Biochemist: A proline sits at the heart of this site, with binder side chains gathered around it. The target is a bacterial DUF1064 domain-containing protein, and the design is a 67-residue minibinder.

The target reads: MKKKSYRGTRCEKRTMSKCADGVARTYSVLESKYADKLEADPNVKEFRCQVLLEGLDIGKYCSDFVATKVDGELMVRECVYRKHLTKPMTAKLLDASRNFWRRRWVEDWGIVVDKKEDADGEKPTD

The starting binder reads: QERALREALEEEISEKTRAEVIQEFIAYWKEKRAAGDLYDPEGGIPYSDEEKEYQIDVLSHITFEPQ

Backbone model:
């Protein structure tokens, strides 16, 4: 895989029964791994990928995963590589997402990151 | 209870990850300012003390799940 933020950062489509339309759409290894985690999680009833957040001042933004838990509450996860967490724009986008969901009473909001040893391992890898 | 133990472990992992991420952020910003960089090219955001404090605040309120 190449060094770039796109690797052909193409949509990977995978059949997953808990994904709302049956197909999970992921754009990185980190997202693909987390989709697997959601599919296996007994607390997750259903999830959606790439959920557009309308009305943000910063422009168009999609949350990577929005899941409905078995208790009916939502959870939101943004997949972010550690190397991007040092960038100022990343913090602004994450803050906007968190506040968007908090205004809609979704408190279970978090970030999925790569492990420290994987920080330079963003696809494409060898 | 099993739920309470799982939540405690997740919190511990999140806290450790947050500390690591904040350290990485501080080191990166120190490096950029020492190099004389005034703005990050994505978005034109300044490497100011005000922006640094904002970003630390954002990171400090985030739950982290390492993969």
């Amino acid at each position: 895989m190449k060094k770039k933020s796109y690797r052909g950062t193409r949509c990977e489509k995978r059949t997953m029964s808990k994904c709302a339309d049956g197909v999970a759409r992921t754009y990185s290894v980190l997202e693909s791994k987390y989709a697997d985690k959601l599919e296996a999680d007994p607390n997750v009833k259903e999830f959606r990928c790439q959920v557009l957040l309308e009305g943000l001042d910063i422009g168009k933004y999609c949350s990577d995963f929005v899941a409905t838990k078995v208790d009916g509450e939502l959870m939101v996860r943004e997949c972010v590589y550690r190397k991007h967490l040092t960038k100022p724009m990343t913090a602004k986008l994450l803050d906007a997402s968190r506040n968007f969901w908090r205004r809609r009473w979704v408190e279970d909001w978090g970030i999925v990151v790569d492990k420290k040893e994987d920080a330079d391992g963003e696809k494409p890898t060898d | 209870q099993e739920r309470a133990l799982r939540e405690a472990l997740e919190e511990e992992i999140s806290e450790k990850t947050r500390a690591e991420v904040i350290q990485e952020f501080i080191a990166y910003w120190k490096e950029k300012r020492a190099a004389g960089d005034l703005y990050d090219p994505e978005g034109g955001i300044p490497y100011s003390d005000e922006e640094k404090e904002y970003q630390i605040d954002v990171l400090s309120h985030i739950t982290f799940e390492p993969q």

How do they meet?

Structural biologist: Every structure here is a computer model, and every effect on binding is predicted from those models, not measured. That proline is target Pro88. The binder's first helix lies against target Arg82, Leu85 and Thr86, a loop covers the proline, and the second helix runs past target Ala91 and Asp95. The binder's tail then pairs with the target strand at Ile111. We compare each variant with the baseline, the best design up to that point.

Biochemist: In the binder, is Asp40 to Phe with Val58 to Arg neutral for binding?

Structural biologist: No, it's predicted to be very detrimental. In the baseline, Asp40 rests on target Pro88, and Val58 on target Ala91 and Asp95. The variant has no reliable placement. Either larger side chain might crowd the interface, but the swaps can't be separated.

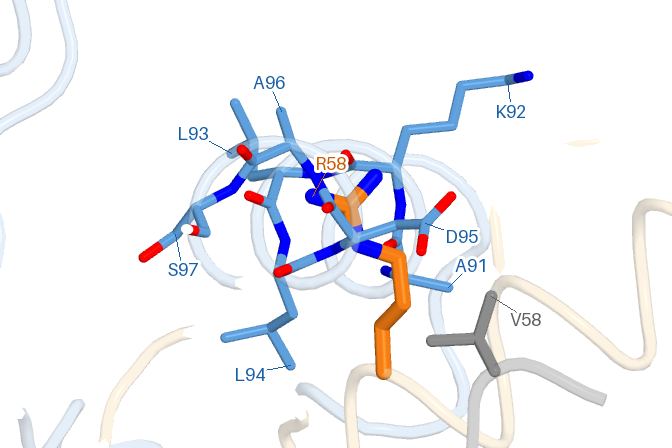
Val58 to Arg, overlaid on the baseline pose near target Ala91 and Asp95, with the old side chain gray, the new one orange and target residues blue. These views use one predicted model apiece and draw its polar contacts as dashes; the text counts only contacts that most of the models share.

Biochemist: Suppose Glu24 to Lys, Gln55 to Leu and Glu65 to Lys are present. Is this a poorer binder?

Structural biologist: Yes, a far poorer one in the model. Glu24 gives up its salt bridge to target Arg82, Gln55 its contact with target Pro88 and Ala91, and Glu65 its light touch on target Val113. The binder shifts, and none of the replacements finds a lasting partner. Turning acids into lysines plausibly suits this basic surface badly.

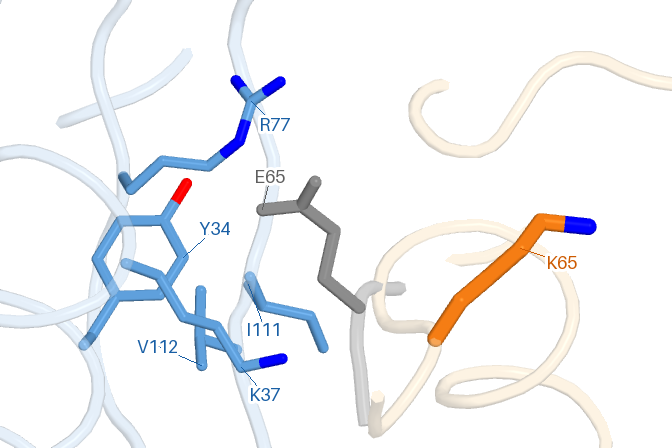
Glu65 to Lys, with target Tyr34, Lys37, Arg77, Ile111 and Val112.

Biochemist: Give me a call on Glu42 to Asp: keep, cut, or indifferent?

Structural biologist: Keep; predicted binding improves, so Asp42 joins the baseline. This loop glutamate has no regular partner, and the shorter aspartate only grazes target Met89. The contacts don't really explain the gain.

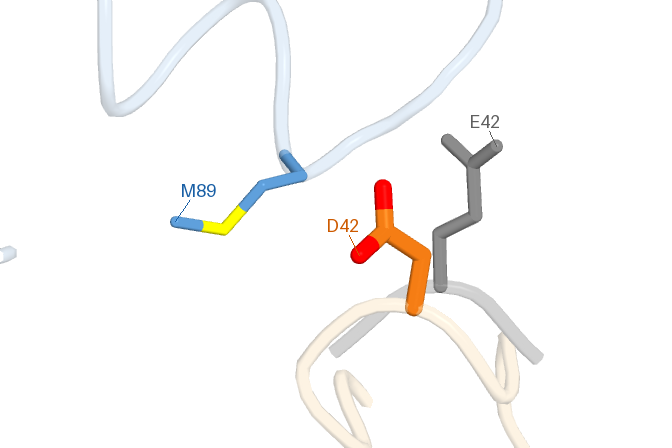
Glu42 to Asp beside target Met89.

Biochemist: Is His61 to Arg a neutral change?

Structural biologist: No, it's computed to be detrimental. His61, at the end of the second helix, leans on target Arg98. Arginine makes a salt bridge to target Asp95, but brings its positive charge close to Arg98. That repulsion may outweigh both the bridge and the contacts gained elsewhere.

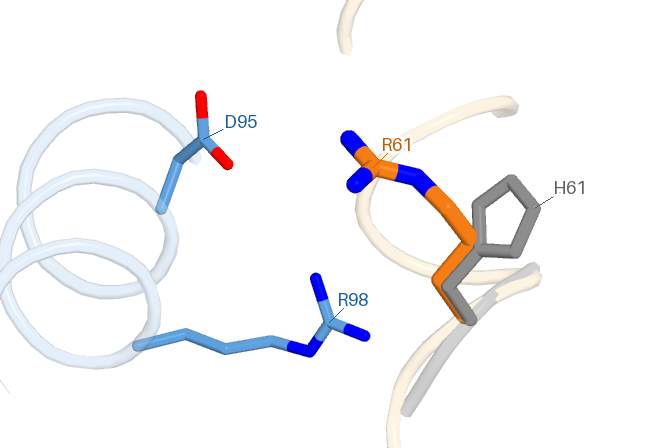
His61 to Arg, with target Asp95 and Arg98.

Biochemist: With Phe25 to Glu and Asp40 to Asn, would binding suffer?

Structural biologist: Yes, it's expected to suffer badly. Phe25 in the first helix covers target Thr86, and Asp40 meets target Pro88. With both swapped, the model can't settle on a pose. Putting a charge in place of an aromatic face could spoil the packing, though Asn40 may share the blame.

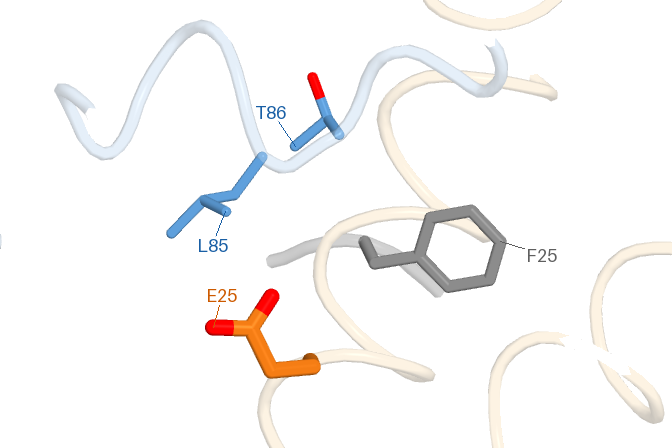
Phe25 to Glu, overlaid on the baseline pose by target Leu85 and Thr86.

Biochemist: Keep, cut, or indifferent for Glu20 to Gln, Asp42 to Glu and Phe64 to Lys?

Structural biologist: Cut; predicted binding worsens sharply, and no dependable pose emerges. The swaps remove the charge Glu20 pairs with target Arg82, undo the helpful change at binder position 42, and put a charge where Phe64 brushes the nonpolar target residues Ile111 and Val113. Any of these could matter.

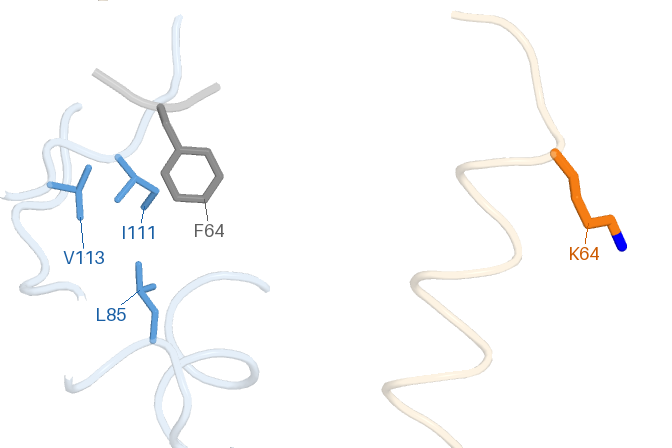
Phe64 to Lys, overlaid on the baseline pose near target Leu85, Ile111 and Val113.

Biochemist: Are Gly43 to Ser, Efforts aside, Glu51 to Tyr and Thr63 to Lys neutral together?

Structural biologist: No, they're predicted to be beneficial, and all enter the baseline. Ser43 reaches target Met89, where glycine has no stable contact. Glu51's salt bridge to target Lys92 gives way to a tyrosine that lies against target Pro88 and hydrogen-bonds to its backbone. Lys63 retains threonine's backbone bond to target Ile111 and adds a salt bridge to target Asp108, although target Arg77 is close by. Binder Asp40 and Asp42 also pick up bridges to target Lys87. No single swap can take the credit.

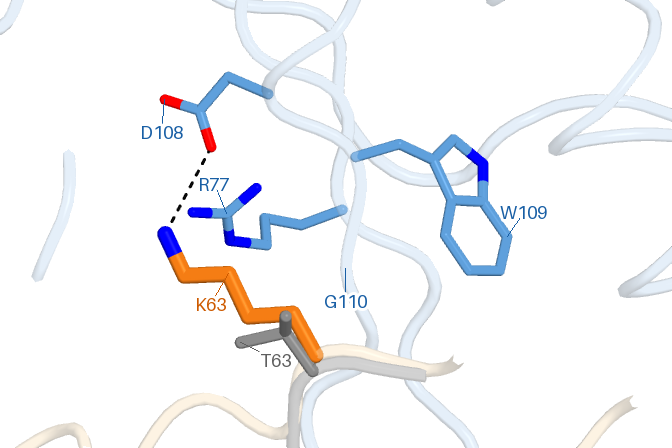
Thr63 to Lys, with target Arg77, Asp108, Trp109 and Gly110.

Biochemist: Suppose His61 to Arg is present on this new baseline. Is it a poorer binder?

Structural biologist: Yes, the prediction is poorer again. Here His61 hydrogen-bonds to target Arg98 through the backbone. Arginine once more pairs with target Asp95 while sitting near Arg98's like charge. The repeat suggests that a salt bridge has to be judged together with its neighbours.

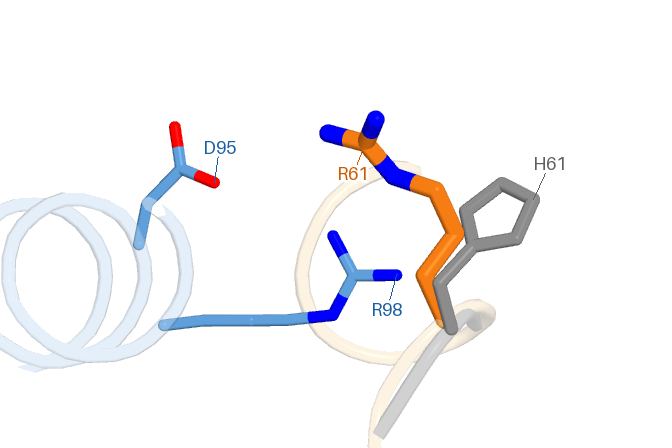
His61 to Arg, shown with target Asp95 and Arg98.

Biochemist: What's your call on His61 to Ile with Ile62 to Lys?

Structural biologist: Cut; modelled binding is much worse. In the baseline, His61 bonds to target Arg98, and Ile62 nestles against target Trp109 and Ile111. The variant can't be placed with confidence. A lysine on that hydrophobic patch is a likely cost, but isn't isolated here.

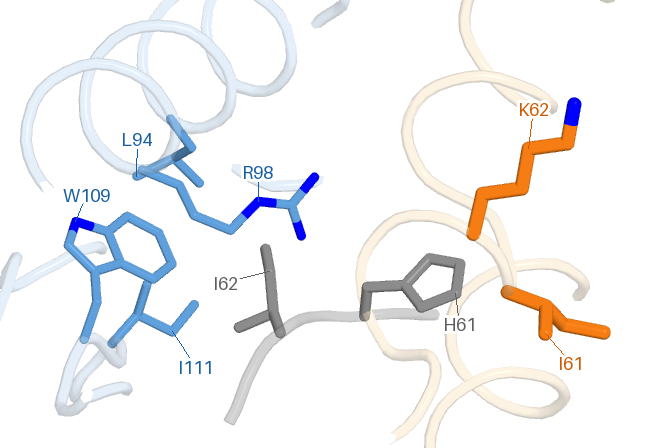
Ile62 to Lys and His61 to Ile, overlaid on the baseline pose with target Leu94, Arg98, Trp109 and Ile111.

Biochemist: Does Val21 to Ile with Leu59 to Tyr leave binding unchanged?

Structural biologist: No, the pair improves predicted binding and carries forward. Ile21 keeps valine's contact with target Leu85 and extends to target Val113. Leu59 only skims that same Leu85, whereas tyrosine presses against it and target Ala91, and hydrogen-bonds to the Leu85 backbone. Both larger side chains seem to fill spare room.

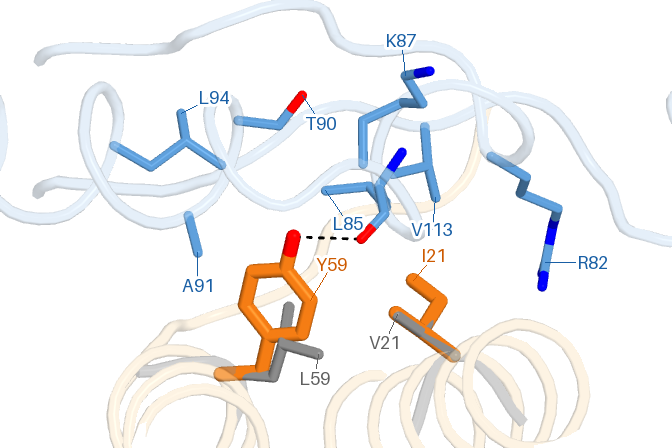
Leu59 to Tyr and Val21 to Ile, with target residues including Arg82, Leu85, Ala91 and Val113.

Biochemist: Would Glu20 to Asp, Tyr54 to His and Lys63 to Trp make a poorer binder?

Structural biologist: Yes, far poorer by prediction. The shorter Asp20 loses the salt bridge to target Arg82. His54 hardly reaches target Asp95, to which tyrosine hydrogen-bonds. Trp63 keeps the backbone bond and lies on target Gly110, but forfeits the bridge to target Asp108. The binder's loop also lets go of target Met89, so the damage may be spread out.

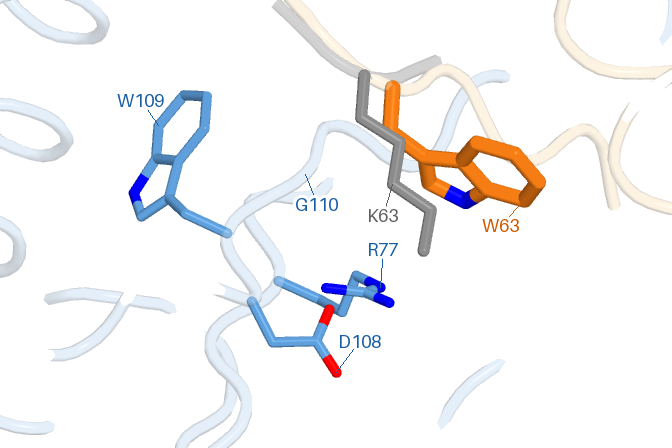
Lys63 to Trp, with target Arg77, Asp108, Trp109 and Gly110.

Biochemist: Tyr28 to His with Asp40 to Gly: keep, cut, or indifferent?

Structural biologist: Cut; computed binding falls steeply. His28 still sits on target Thr86, as tyrosine does. Gly40 loses aspartate's bridge to target Lys87 and most of its contact with target Pro88. Glycine may loosen the loop, though the smaller ring at binder position 28 could also cost something.

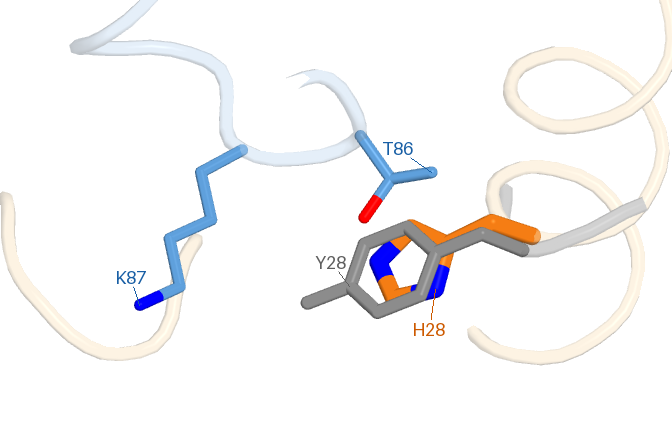
Tyr28 to His beside target Thr86 and Lys87.

Biochemist: Is Asp40 to Glu with Ile45 to Leu neutral?

Structural biologist: No, it's predicted to be detrimental. Both residues stay on target Pro88, but Glu40 lacks the bridge to target Lys87, and Leu45 lacks isoleucine's contact with target Met89. Even chemically similar swaps change reach and shape, and this variant alone can't say which matters.

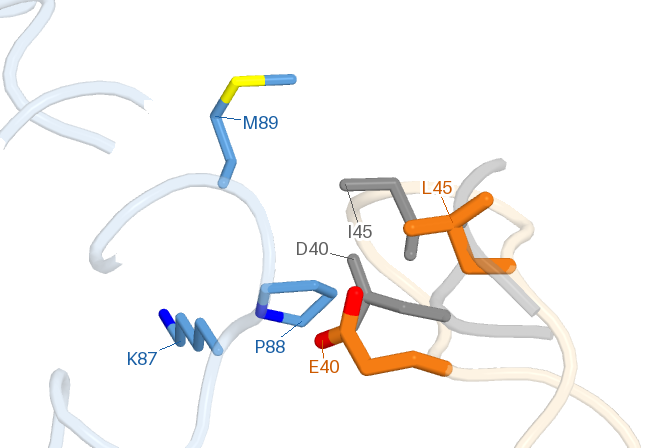
Ile45 to Leu and Asp40 to Glu, with target Lys87, Pro88 and Met89.

Biochemist: Suppose Ile62 to Ala is present. Does binding get poorer?

Structural biologist: No, it's expected to get better, and Ala62 joins the baseline. Isoleucine touches target Trp109 and Ile111, while alanine keeps only Ile111. Losing a contact doesn't explain a gain. Perhaps a small nonpolar residue lets the adjoining strand settle more easily.

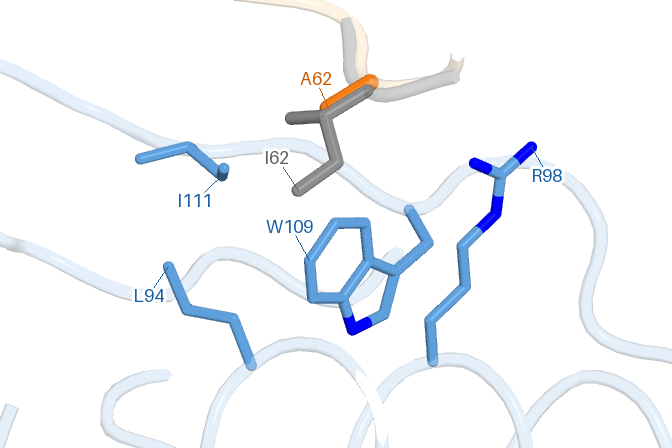
Ile62 to Ala, with target Leu94, Arg98, Trp109 and Ile111.

Biochemist: Give me a call on Asp40 to Glu alone.

Structural biologist: Indifferent; predicted binding is about flat, so Asp40 stays. Glutamate still rests on target Pro88, while the bridges from binder positions 40 and 42 to target Lys87 disappear. Those bridges therefore seem dispensable. This also points to Ile45 to Leu as the cost in the earlier pair, although the baseline differs.

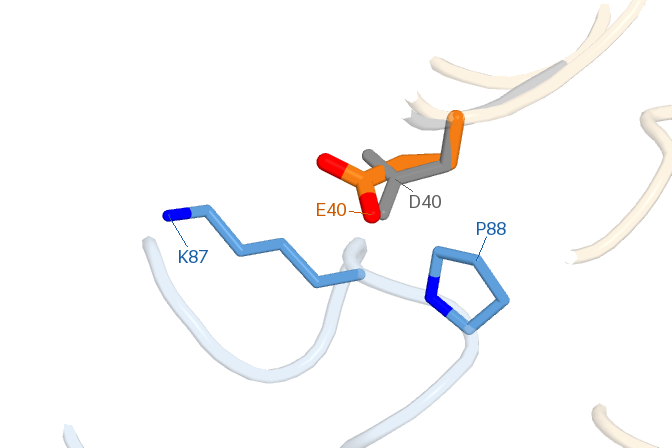
Asp40 to Glu beside target Lys87 and Pro88.

Biochemist: Is Pro66 to Val neutral as far as binding goes?

Structural biologist: Yes, about neutral in the model, and Pro66 stays. Proline lightly touches target Val113 and Lys115, and valine sits more fully on Lys115. Contact with target Val112 passes from binder Glu65 to Gln67, which looks like a rearrangement with little net effect.

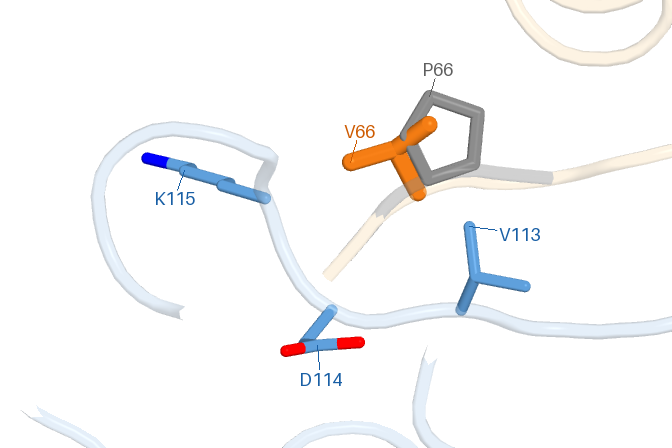
Pro66 to Val, with target Val113, Asp114 and Lys115.

Biochemist: With Phe25 to Leu, Val58 to Arg and Lys63 to Glu, is the binder poorer?

Structural biologist: Yes, it's predicted to be much poorer. Leu25 still meets target Thr86, but Arg58 loses valine's hold on target Asp95, and Glu63 loses both the bridge to target Asp108 and the backbone bond to target Ile111. The binder moves. Repulsion from Asp108 and arginine's bulk are both plausible causes.

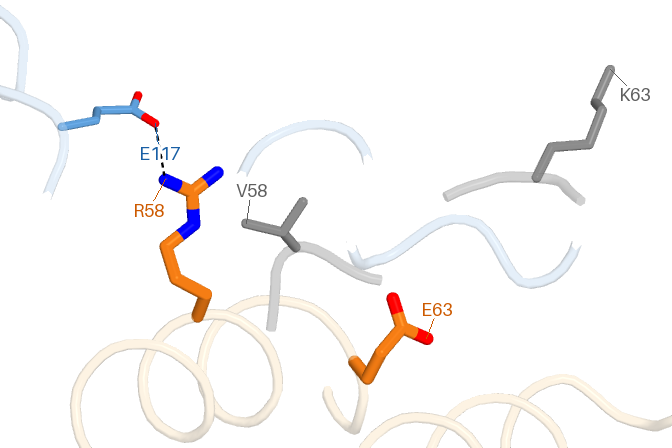
Lys63 to Glu and Val58 to Arg, with the earlier binder overlaid on the new pose and target Glu117 drawn.

Biochemist: Which design comes out best overall?

Structural biologist: The one carrying Val21 to Ile, Glu42 to Asp, Gly43 to Ser, Glu51 to Tyr, Leu59 to Tyr, Ile62 to Ala and Thr63 to Lys. Its predicted binding is far better than the starting binder's, and its interface is modelled with confidence.

It reads: QERALREALEEEISEKTRAEIIQEFIAYWKEKRAAGDLYDPDSGIPYSDEYKEYQIDVYSHAKFEPQ

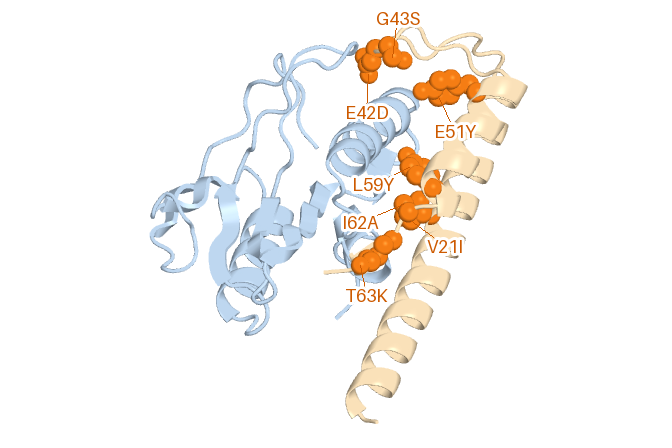
The whole final complex, with the target pale blue, the binder pale orange and side chains that differ from the start as orange spheres.

Biochemist: So what does this target want from a binder?

Structural biologist: The predictions favor close cover from target Leu85 through Ala91. On the binder, that means nonpolar Ile21 and Ile45, aromatics at 25, 28 and 29, and tyrosines at 51 and 59 that both pack and hydrogen-bond to the target backbone. In the loop, either acid serves at 40 against target Pro88, while aspartate is preferred to glutamate at 42.

Around that core, the favored design sets Glu20 and Glu24 against target Arg82, and Tyr54 and a compact Val58 against target Asp95. Its tail pairs backbone to backbone with target Ile111 and Val113, with a small Ala62, Lys63 toward target Asp108, a hydrophobic Phe64, and Glu65 toward target Lys37 and Arg77. Many of these preferences rest on grouped swaps or on contacts alone.

The clearest thing to avoid is arginine at binder position 61, beside target Arg98. Less directly, the predictions also disfavor arginine at 58, charges at 25, 62 or 64, glycine at 40, and reversing the charges at 24, 63 or 65.